# Residue changes in a nanobody designed against dCMP deaminase

The target was dCMP deaminase.

Target sequence: MSIRTSSKSLVSIATFKENNMCESCYHGPIPPTTEVKEETGGNRIVIKAGMIQEAFVPNEGLYAILDPLAKYKKNAETYLKVANQFAQLSKYDGTKVGCVIVKEGNMISHGINGYPKAVNDHIVNQMSREDRLDLAIHAEENALLKLMETGQKPAGSVAYVTHHPCIKCAARLYTAGIYVVVMPKQDEMFMEAWIRPKLEIYERLNMMHFIELDWKL

Starting nanobody, numbered sequentially rather than by an antibody scheme: QVQLVESGGGLVQAGGSLRLSCAASGFTVSKLIMAWYRQAPGKEREWVAAITTGGGTTRYADSVKGRFTISRDNAKNTVYLQMNSLKPEDTAVYYCNVVEIYQGRIEKQYWGQGTQVTVSA

All structures and outcomes here were computed, and none was measured experimentally.

## Trial 1: Gly104→Leu

Replacing Gly104 in the binder's CDR3 with leucine was predicted to be severely damaging, so the starting design remained the current lead. The glycine had only grazed the target's Cys166, Phe190, Trp194 and Ile195. Leucine rested against Cys166, and its backbone formed a hydrogen bond to Trp194. These added contacts did not account for the loss, which may have reflected crowding or strain in the loop.

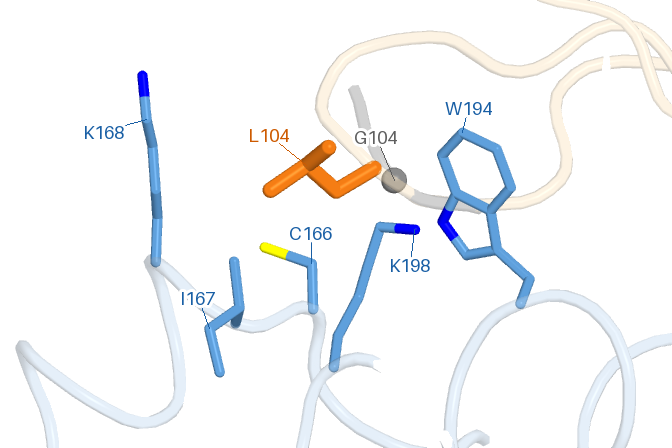
Gly104→Leu, with the old residue in gray, the new one in orange, and target residues Cys166, Ile167, Lys168, Trp194 and Lys198 in blue. Each close-up shows one of several predicted models, with close polar atoms joined by dashes; only those that persist from model to model count as bonds in the text.

## Trial 2: Thr52→Met

Methionine in place of Thr52, in CDR2, was predicted to be tolerated without benefit and was not kept. Both side chains lay against the target's Trp194. Nearby, the binder's Ile33 exchanged target Phe190 for Ala193, its Val99 reached target Met189, and its Lys31 lost Trp194. The longer side chain seemed merely to redistribute the packing.

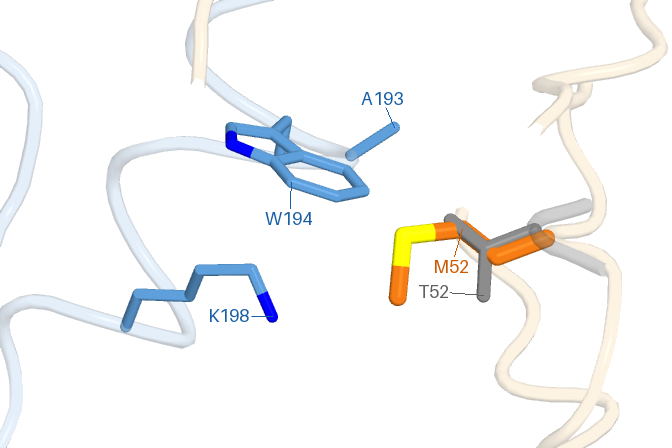
Thr52→Met beside target residues Ala193, Trp194 and Lys198.

## Trial 3: Arg59→Val

The CDR2 change Arg59→Val outperformed the starting design in silico, and this variant became the current lead. Arginine had hydrogen-bonded to the backbone of the target's Glu192 and leaned on Ala193. Valine gave up the hydrogen bond but packed against both residues, while the binder's Ile33 and Thr52 also gained contact with Ala193. A compact nonpolar side chain probably let this face of the nanobody settle more snugly onto the target helix.

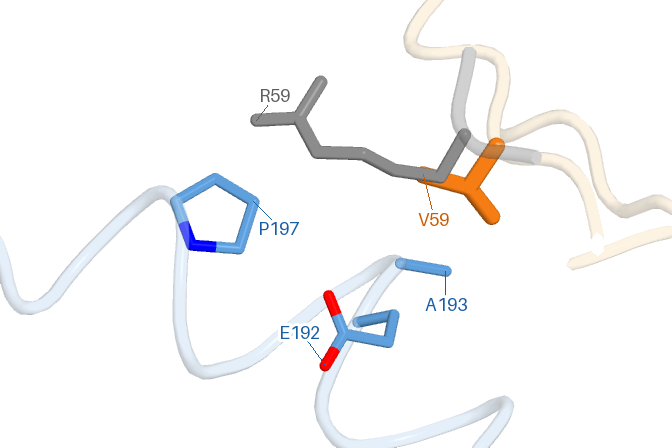
Arg59→Val with target residues Glu192, Ala193 and Pro197.

## Trial 4: Thr52→Ile

Isoleucine at position 52 of CDR2 was expected to enhance affinity, and it joined Val59 in the current lead. It touched the same target residues as threonine, Ala193 and Trp194. Farther away, the binder's Glu107 gained backbone hydrogen bonds with target Thr95 and lost its salt bridge to target Arg129.

Isoleucine retained threonine's branched shape without the hydroxyl, which plausibly suited this nonpolar patch. Flexible methionine had brought no gain, although it was tested before Val59 was present.

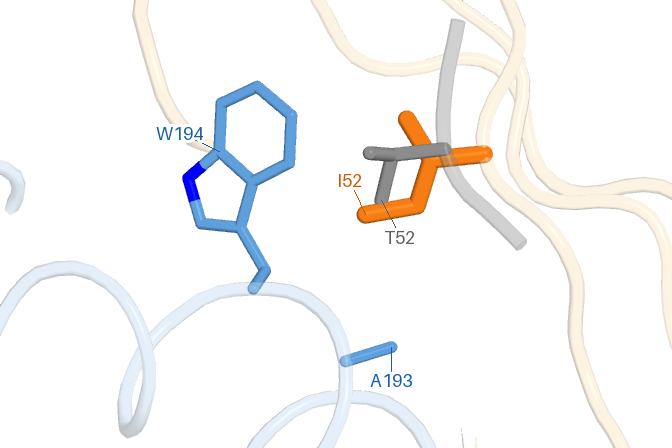
Thr52→Ile next to the target's Ala193 and Trp194.

## Trial 5: Gly104→Lys

With lysine replacing Gly104 in CDR3, the design underperformed the current lead in silico and was set aside. Where glycine had brushed the target's Cys166, Phe190 and Trp194, lysine made a backbone hydrogen bond to Trp194 but found no partner for its charge. The binder's Ile106 also lost its backbone hydrogen bond to target Thr95. Despite some polar contacts gained elsewhere, accommodating the side chain may have disturbed the loop.

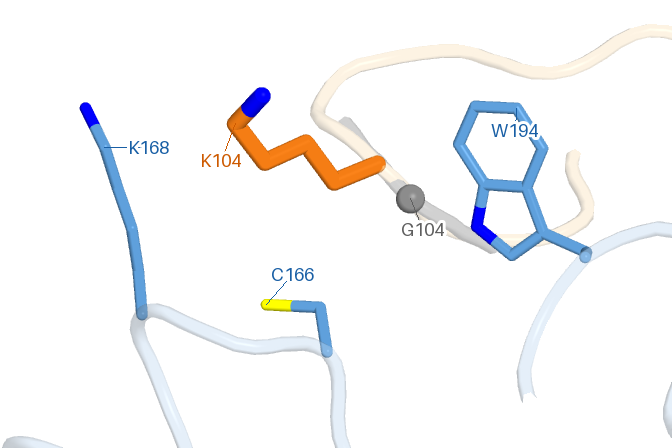
Gly104→Lys with target residues Cys166, Lys168 and Trp194.

## Trial 6: Ile101→Phe

A large reduction in affinity was expected when Ile101 in CDR3 became phenylalanine, and isoleucine was retained. Either residue packed against the target's Phe190 and Trp194. With the ring present, however, the binder's Lys31 lost contact with Trp194 and its Ala35 with target Met189. Pairing aromatic residues is often favorable, but here the extra bulk may have pushed CDR1 away from the helix.

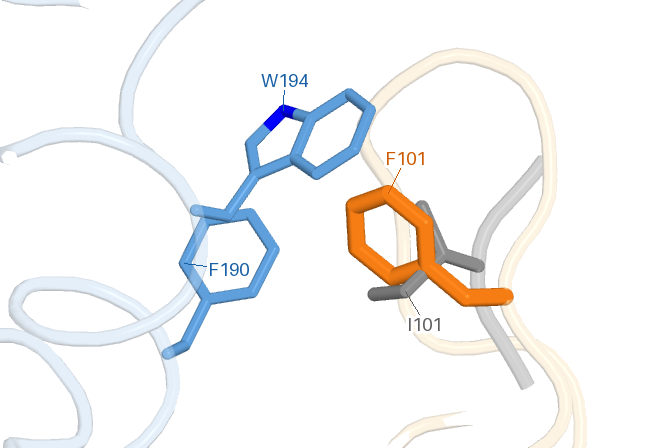
Ile101→Phe alongside the target's Phe190 and Trp194.

## Trial 7: Glu100→Arg and Tyr102→Phe

Two CDR3 changes, Glu100→Arg and Tyr102→Phe, were together predicted to be highly damaging, and neither was carried forward. In the current lead, Glu100 formed a salt bridge with the target's Arg129, while Tyr102 lay against target Leu133 and Asp134 and hydrogen-bonded to the latter.

The variant could not be placed reliably on the target, so its contacts were unknown. Arginine would have brought a positive charge toward Arg129, and phenylalanine lacked the hydroxyl that probably bonded to Asp134. Either or both could have been responsible.

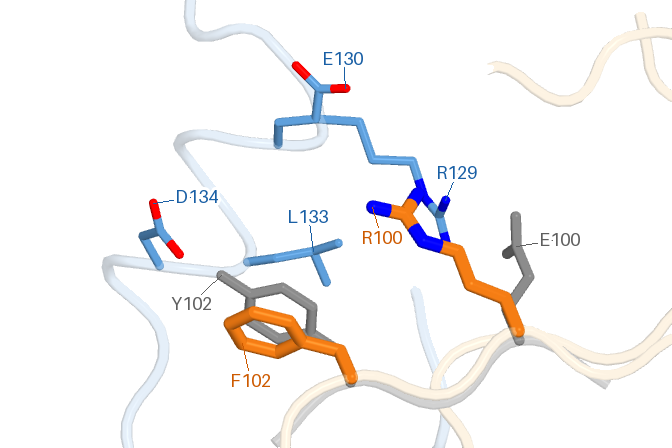
Glu100→Arg and Tyr102→Phe superimposed on the earlier design's pose, with target residues Arg129, Glu130, Leu133 and Asp134.

## Trial 8: Gly104→Ser

Serine at position 104 of CDR3 was expected to reduce affinity, so glycine stayed. It turned a glancing contact with the target's Trp194 into closer packing, and no contact was lost elsewhere, leaving the result unexplained by contacts alone. That even a small side chain carried a cost suggested that the loop needed a backbone conformation most accessible to glycine.

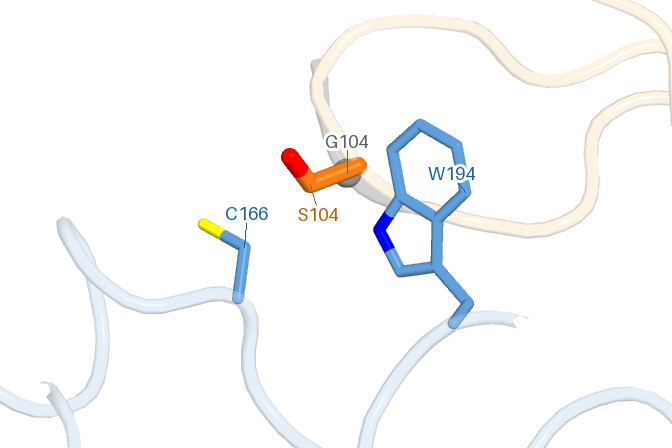
Gly104→Ser near target residues Cys166 and Trp194.

## Trial 9: Gly104→Asn

The Gly104→Asn variant underperformed by a wide margin in silico and was dropped. Asparagine packed against the target's Cys166 and hydrogen-bonded to Trp194, both of which glycine had only skimmed. Meanwhile, the binder's Lys31 lost Trp194, and its Glu107 lost a backbone hydrogen bond to target Thr95. Nonpolar, charged and polar replacements had now all fared worse, pointing to a constraint of space or backbone geometry at this point in CDR3.

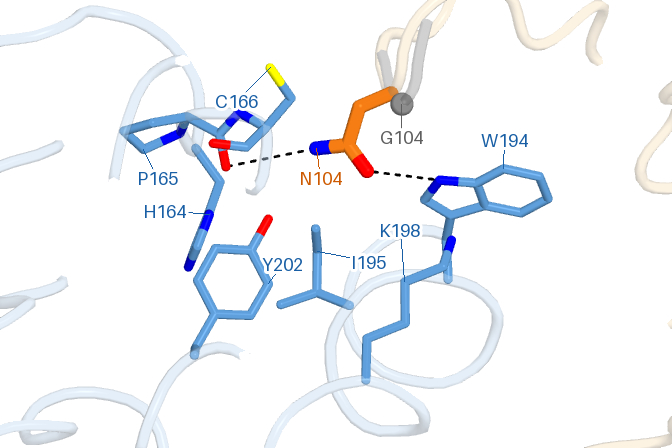
Gly104→Asn among target residues including His164, Pro165, Cys166, Trp194 and Ile195.

## Trial 10: Ile33→Glu

Changing Ile33 in CDR1 to glutamate was predicted to be very damaging, and the current lead stood. Isoleucine had covered the target's Met189 and Ala193, whereas glutamate lay against Trp194. The binder's Ala35 also lost Met189. The likely cost was that of partly burying a carboxylate on a hydrophobic surface, which new framework contacts to target Asp187 and Lys216 did not offset.

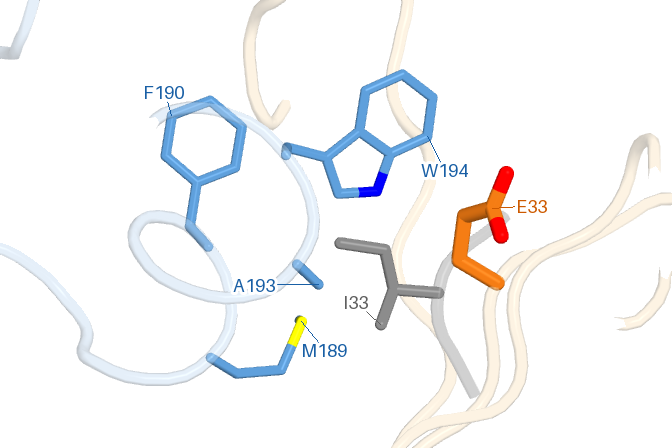
Ile33→Glu with the target's Met189, Phe190, Ala193 and Trp194.

## Trial 11: Ala50→Leu

Leucine in place of Ala50, in CDR2, was expected to reduce affinity sharply and was not adopted. The alanine methyl group had sat against the target's Met189, a residue also contacted by the binder's Ile33 and Trp47. No dependable bound arrangement emerged for the variant. A reasonable inference was that Met189 already filled the available space, leaving too little for leucine.

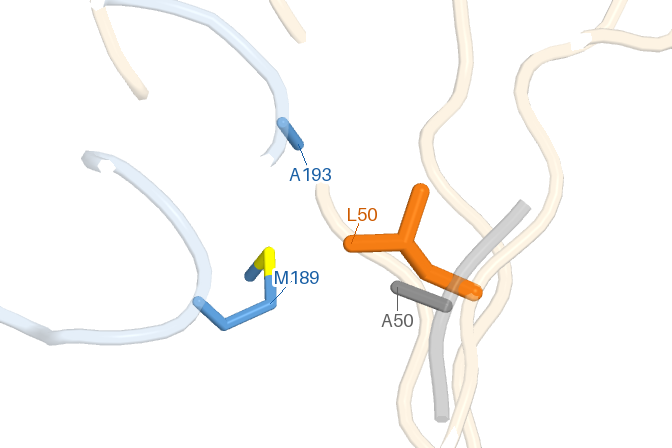
Ala50→Leu beside target residues Met189 and Ala193.

## Trial 12: Val29→Leu and Val99→Ala

The combination of Val29→Leu in CDR1 and Val99→Ala in CDR3 was predicted to be advantageous, and both entered the current lead. Val29 had scarcely reached the target's Arg129 and Leu133, but the longer leucine packed against both. Position 99 made only marginal contact with target Met189 before and after.

In the binder's framework, Tyr37 gained a hydrogen bond to target Asp187 and Glu44 a salt bridge to target Lys216. The binder's Lys108 no longer lay near the like charge of Arg129, though some packing on target Met189 and His138 was lost. Leucine's added reach offered an appealing explanation, but neither change was tested alone.

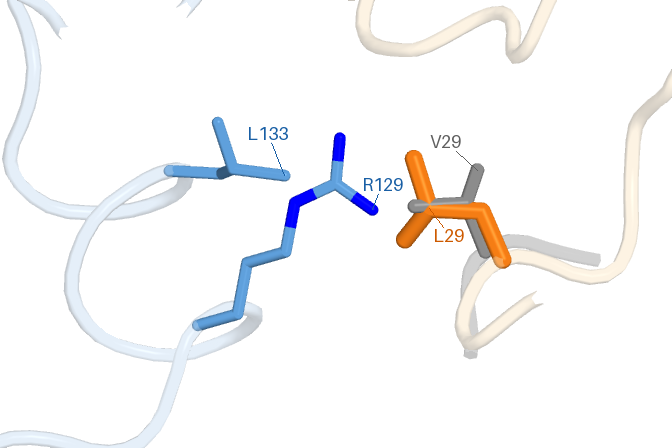
Val29→Leu with the target's Arg129 and Leu133.

## Trial 13: Gln103→Ile

The CDR3 change Gln103→Ile underperformed the current lead in silico, so glutamine was kept. It had sat loosely beside the target's Leu133, Asp134, His138 and Cys166, and isoleucine retained only faint contact with the last two. Such light contacts explained little, although a branched hydrophobic residue may have been a poorer match for these partly polar surroundings.

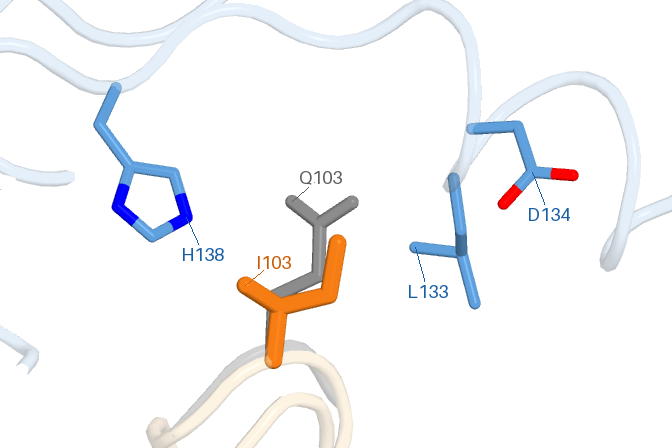
Gln103→Ile near target residues Leu133, Asp134 and His138.

## Trial 14: Lys108→Arg

Predicted affinity was essentially unchanged by Lys108→Arg in CDR3, and lysine remained. It had hovered at the edge of the target's Asp93, Thr95 and Arg129. Arginine formed a salt bridge with Asp93 and a hydrogen bond to its backbone, but also pressed against the positively charged Arg129. Attraction and repulsion may have roughly cancelled.

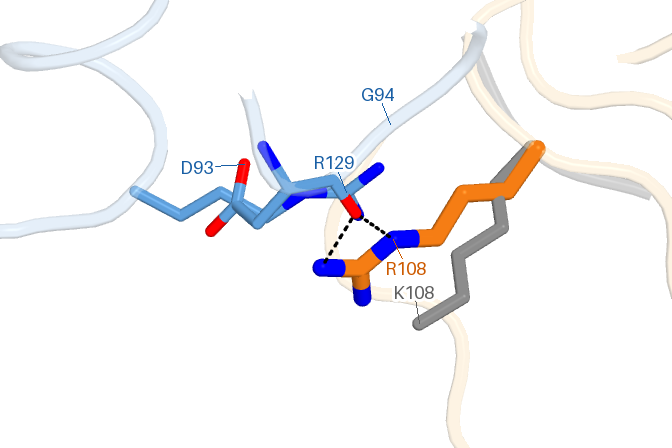
Lys108→Arg with target residues Asp93, Gly94 and Arg129.

## Trial 15: Val59→Arg

Returning Val59 in CDR2 to the original arginine was expected to reduce affinity, and valine held its place. Arginine preserved the packing on the target's Glu192 and Ala193 and extended to Pro197. However, the binder's Ile33 and Ile52 both lost Ala193, with Ile52 shifting to target Trp194, and its Glu44 lost the salt bridge to target Lys216. This mirrored trial 3 and supported the idea that a short residue here helped its neighbors close around Ala193.

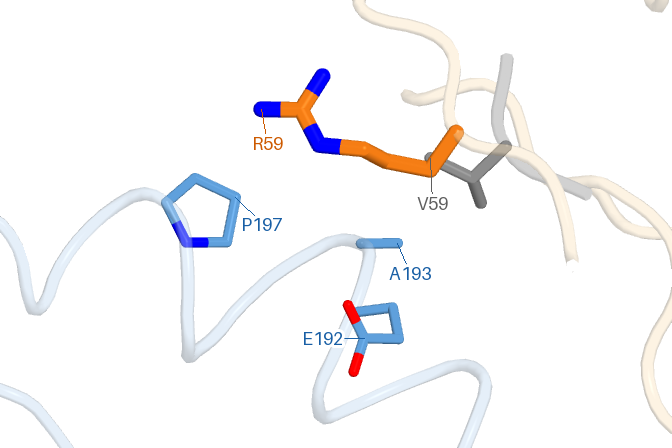
Val59→Arg alongside the target's Glu192, Ala193 and Pro197.

## Trial 16: Ala99→Thr

Threonine at position 99 of CDR3 performed on a par with alanine in silico and was not taken forward. It packed against the target's Met189, which alanine had hardly reached, and the binder's Ile106 gained contact with target Asp187. The position seemed indifferent to this modest increase in size, hinting, without proving, that Leu29 had mattered more in trial 12.

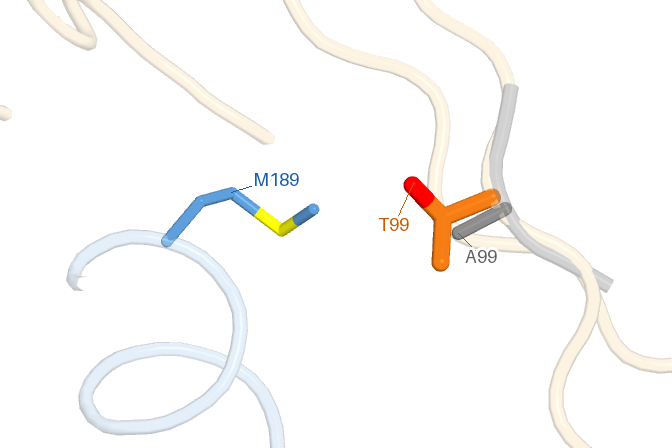
Ala99→Thr next to the target's Met189.

## Trial 17: Tyr110→Ser

Trimming Tyr110 to serine at the end of CDR3 was predicted to be tolerated, with no gain to displace the current lead. Tyrosine had only brushed the target's Arg129, and serine made no persistent contact with the target. The ring apparently contributed little to the interface.

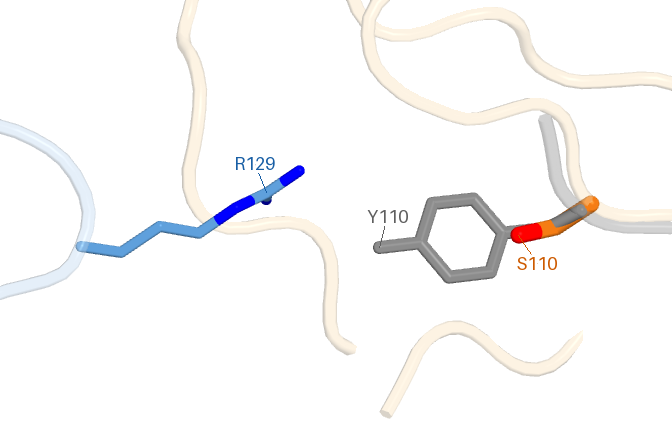
Tyr110→Ser with target residue Arg129.

## Trial 18: Glu107→Asp

Shortening Glu107 in CDR3 to aspartate was expected to leave affinity about the same, so glutamate stayed. Aspartate preserved the hydrogen bond and packing with the target's Tyr92, as well as the backbone hydrogen bonds with target Thr95. It lost packing on target Leu133 but gained a salt bridge to Arg129 on the same helix. With the shared contacts intact, the exchange appeared to be an even one.

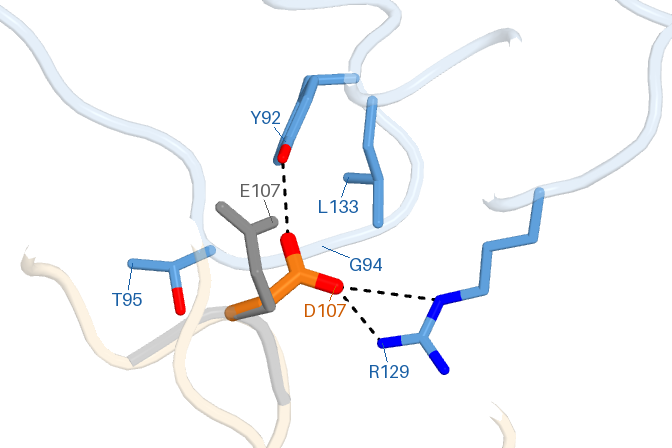
Glu107→Asp among target residues Tyr92, Gly94, Thr95, Arg129 and Leu133.

## The final design

The best design was the one from trial 12, carrying Val29→Leu, Thr52→Ile, Arg59→Val and Val99→Ala. It far outperformed the starting nanobody in silico, and its interface was predicted with confidence.

Final sequence: QVQLVESGGGLVQAGGSLRLSCAASGFTLSKLIMAWYRQAPGKEREWVAAIITGGGTTVYADSVKGRFTISRDNAKNTVYLQMNSLKPEDTAVYYCNVAEIYQGRIEKQYWGQGTQVTVSA

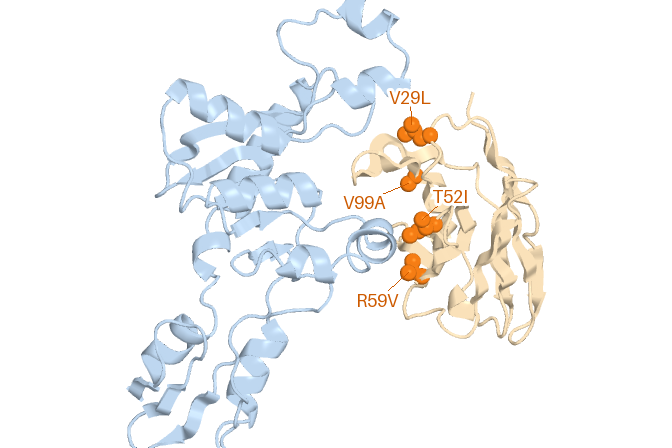
The whole final complex, with the target in pale blue, the binder in pale orange, and side chains that differ from the start as orange spheres.

## What the predictions favored against this target

Along the target helix bearing Met189, Phe190, Ala193 and Trp194, the predictions favored closely fitted nonpolar side chains. The binder supplied Ile33, Trp47, Ala50, Ile52, Val59 and Ile101. Branched aliphatic residues were preferred at 52 and 59, while glutamate at 33, arginine at 59 and extra bulk at 50 or 101 were disfavored.

Around the target's Arg129, Leu133 and Asp134, the favored binder offered leucine at 29, an acid at 100 and a hydrogen-bonding tyrosine at 102, although these positions were changed only in pairs of substitutions. Either acid served at binder position 107, facing target Tyr92 and Thr95. The modelled interface also included binder Arg105 paired with target Glu140, binder Ile106 against target Thr95 and Phe190, and framework contacts to target Asp187 and Lys216, none of them tested directly.

Binder positions 99, 108 and 110 allowed some latitude, whereas glutamine was preferred to isoleucine at 103. Most consistently, the predictions favored leaving the binder's Gly104 alone: every replacement tried made a new contact with the target, yet each was expected to reduce affinity.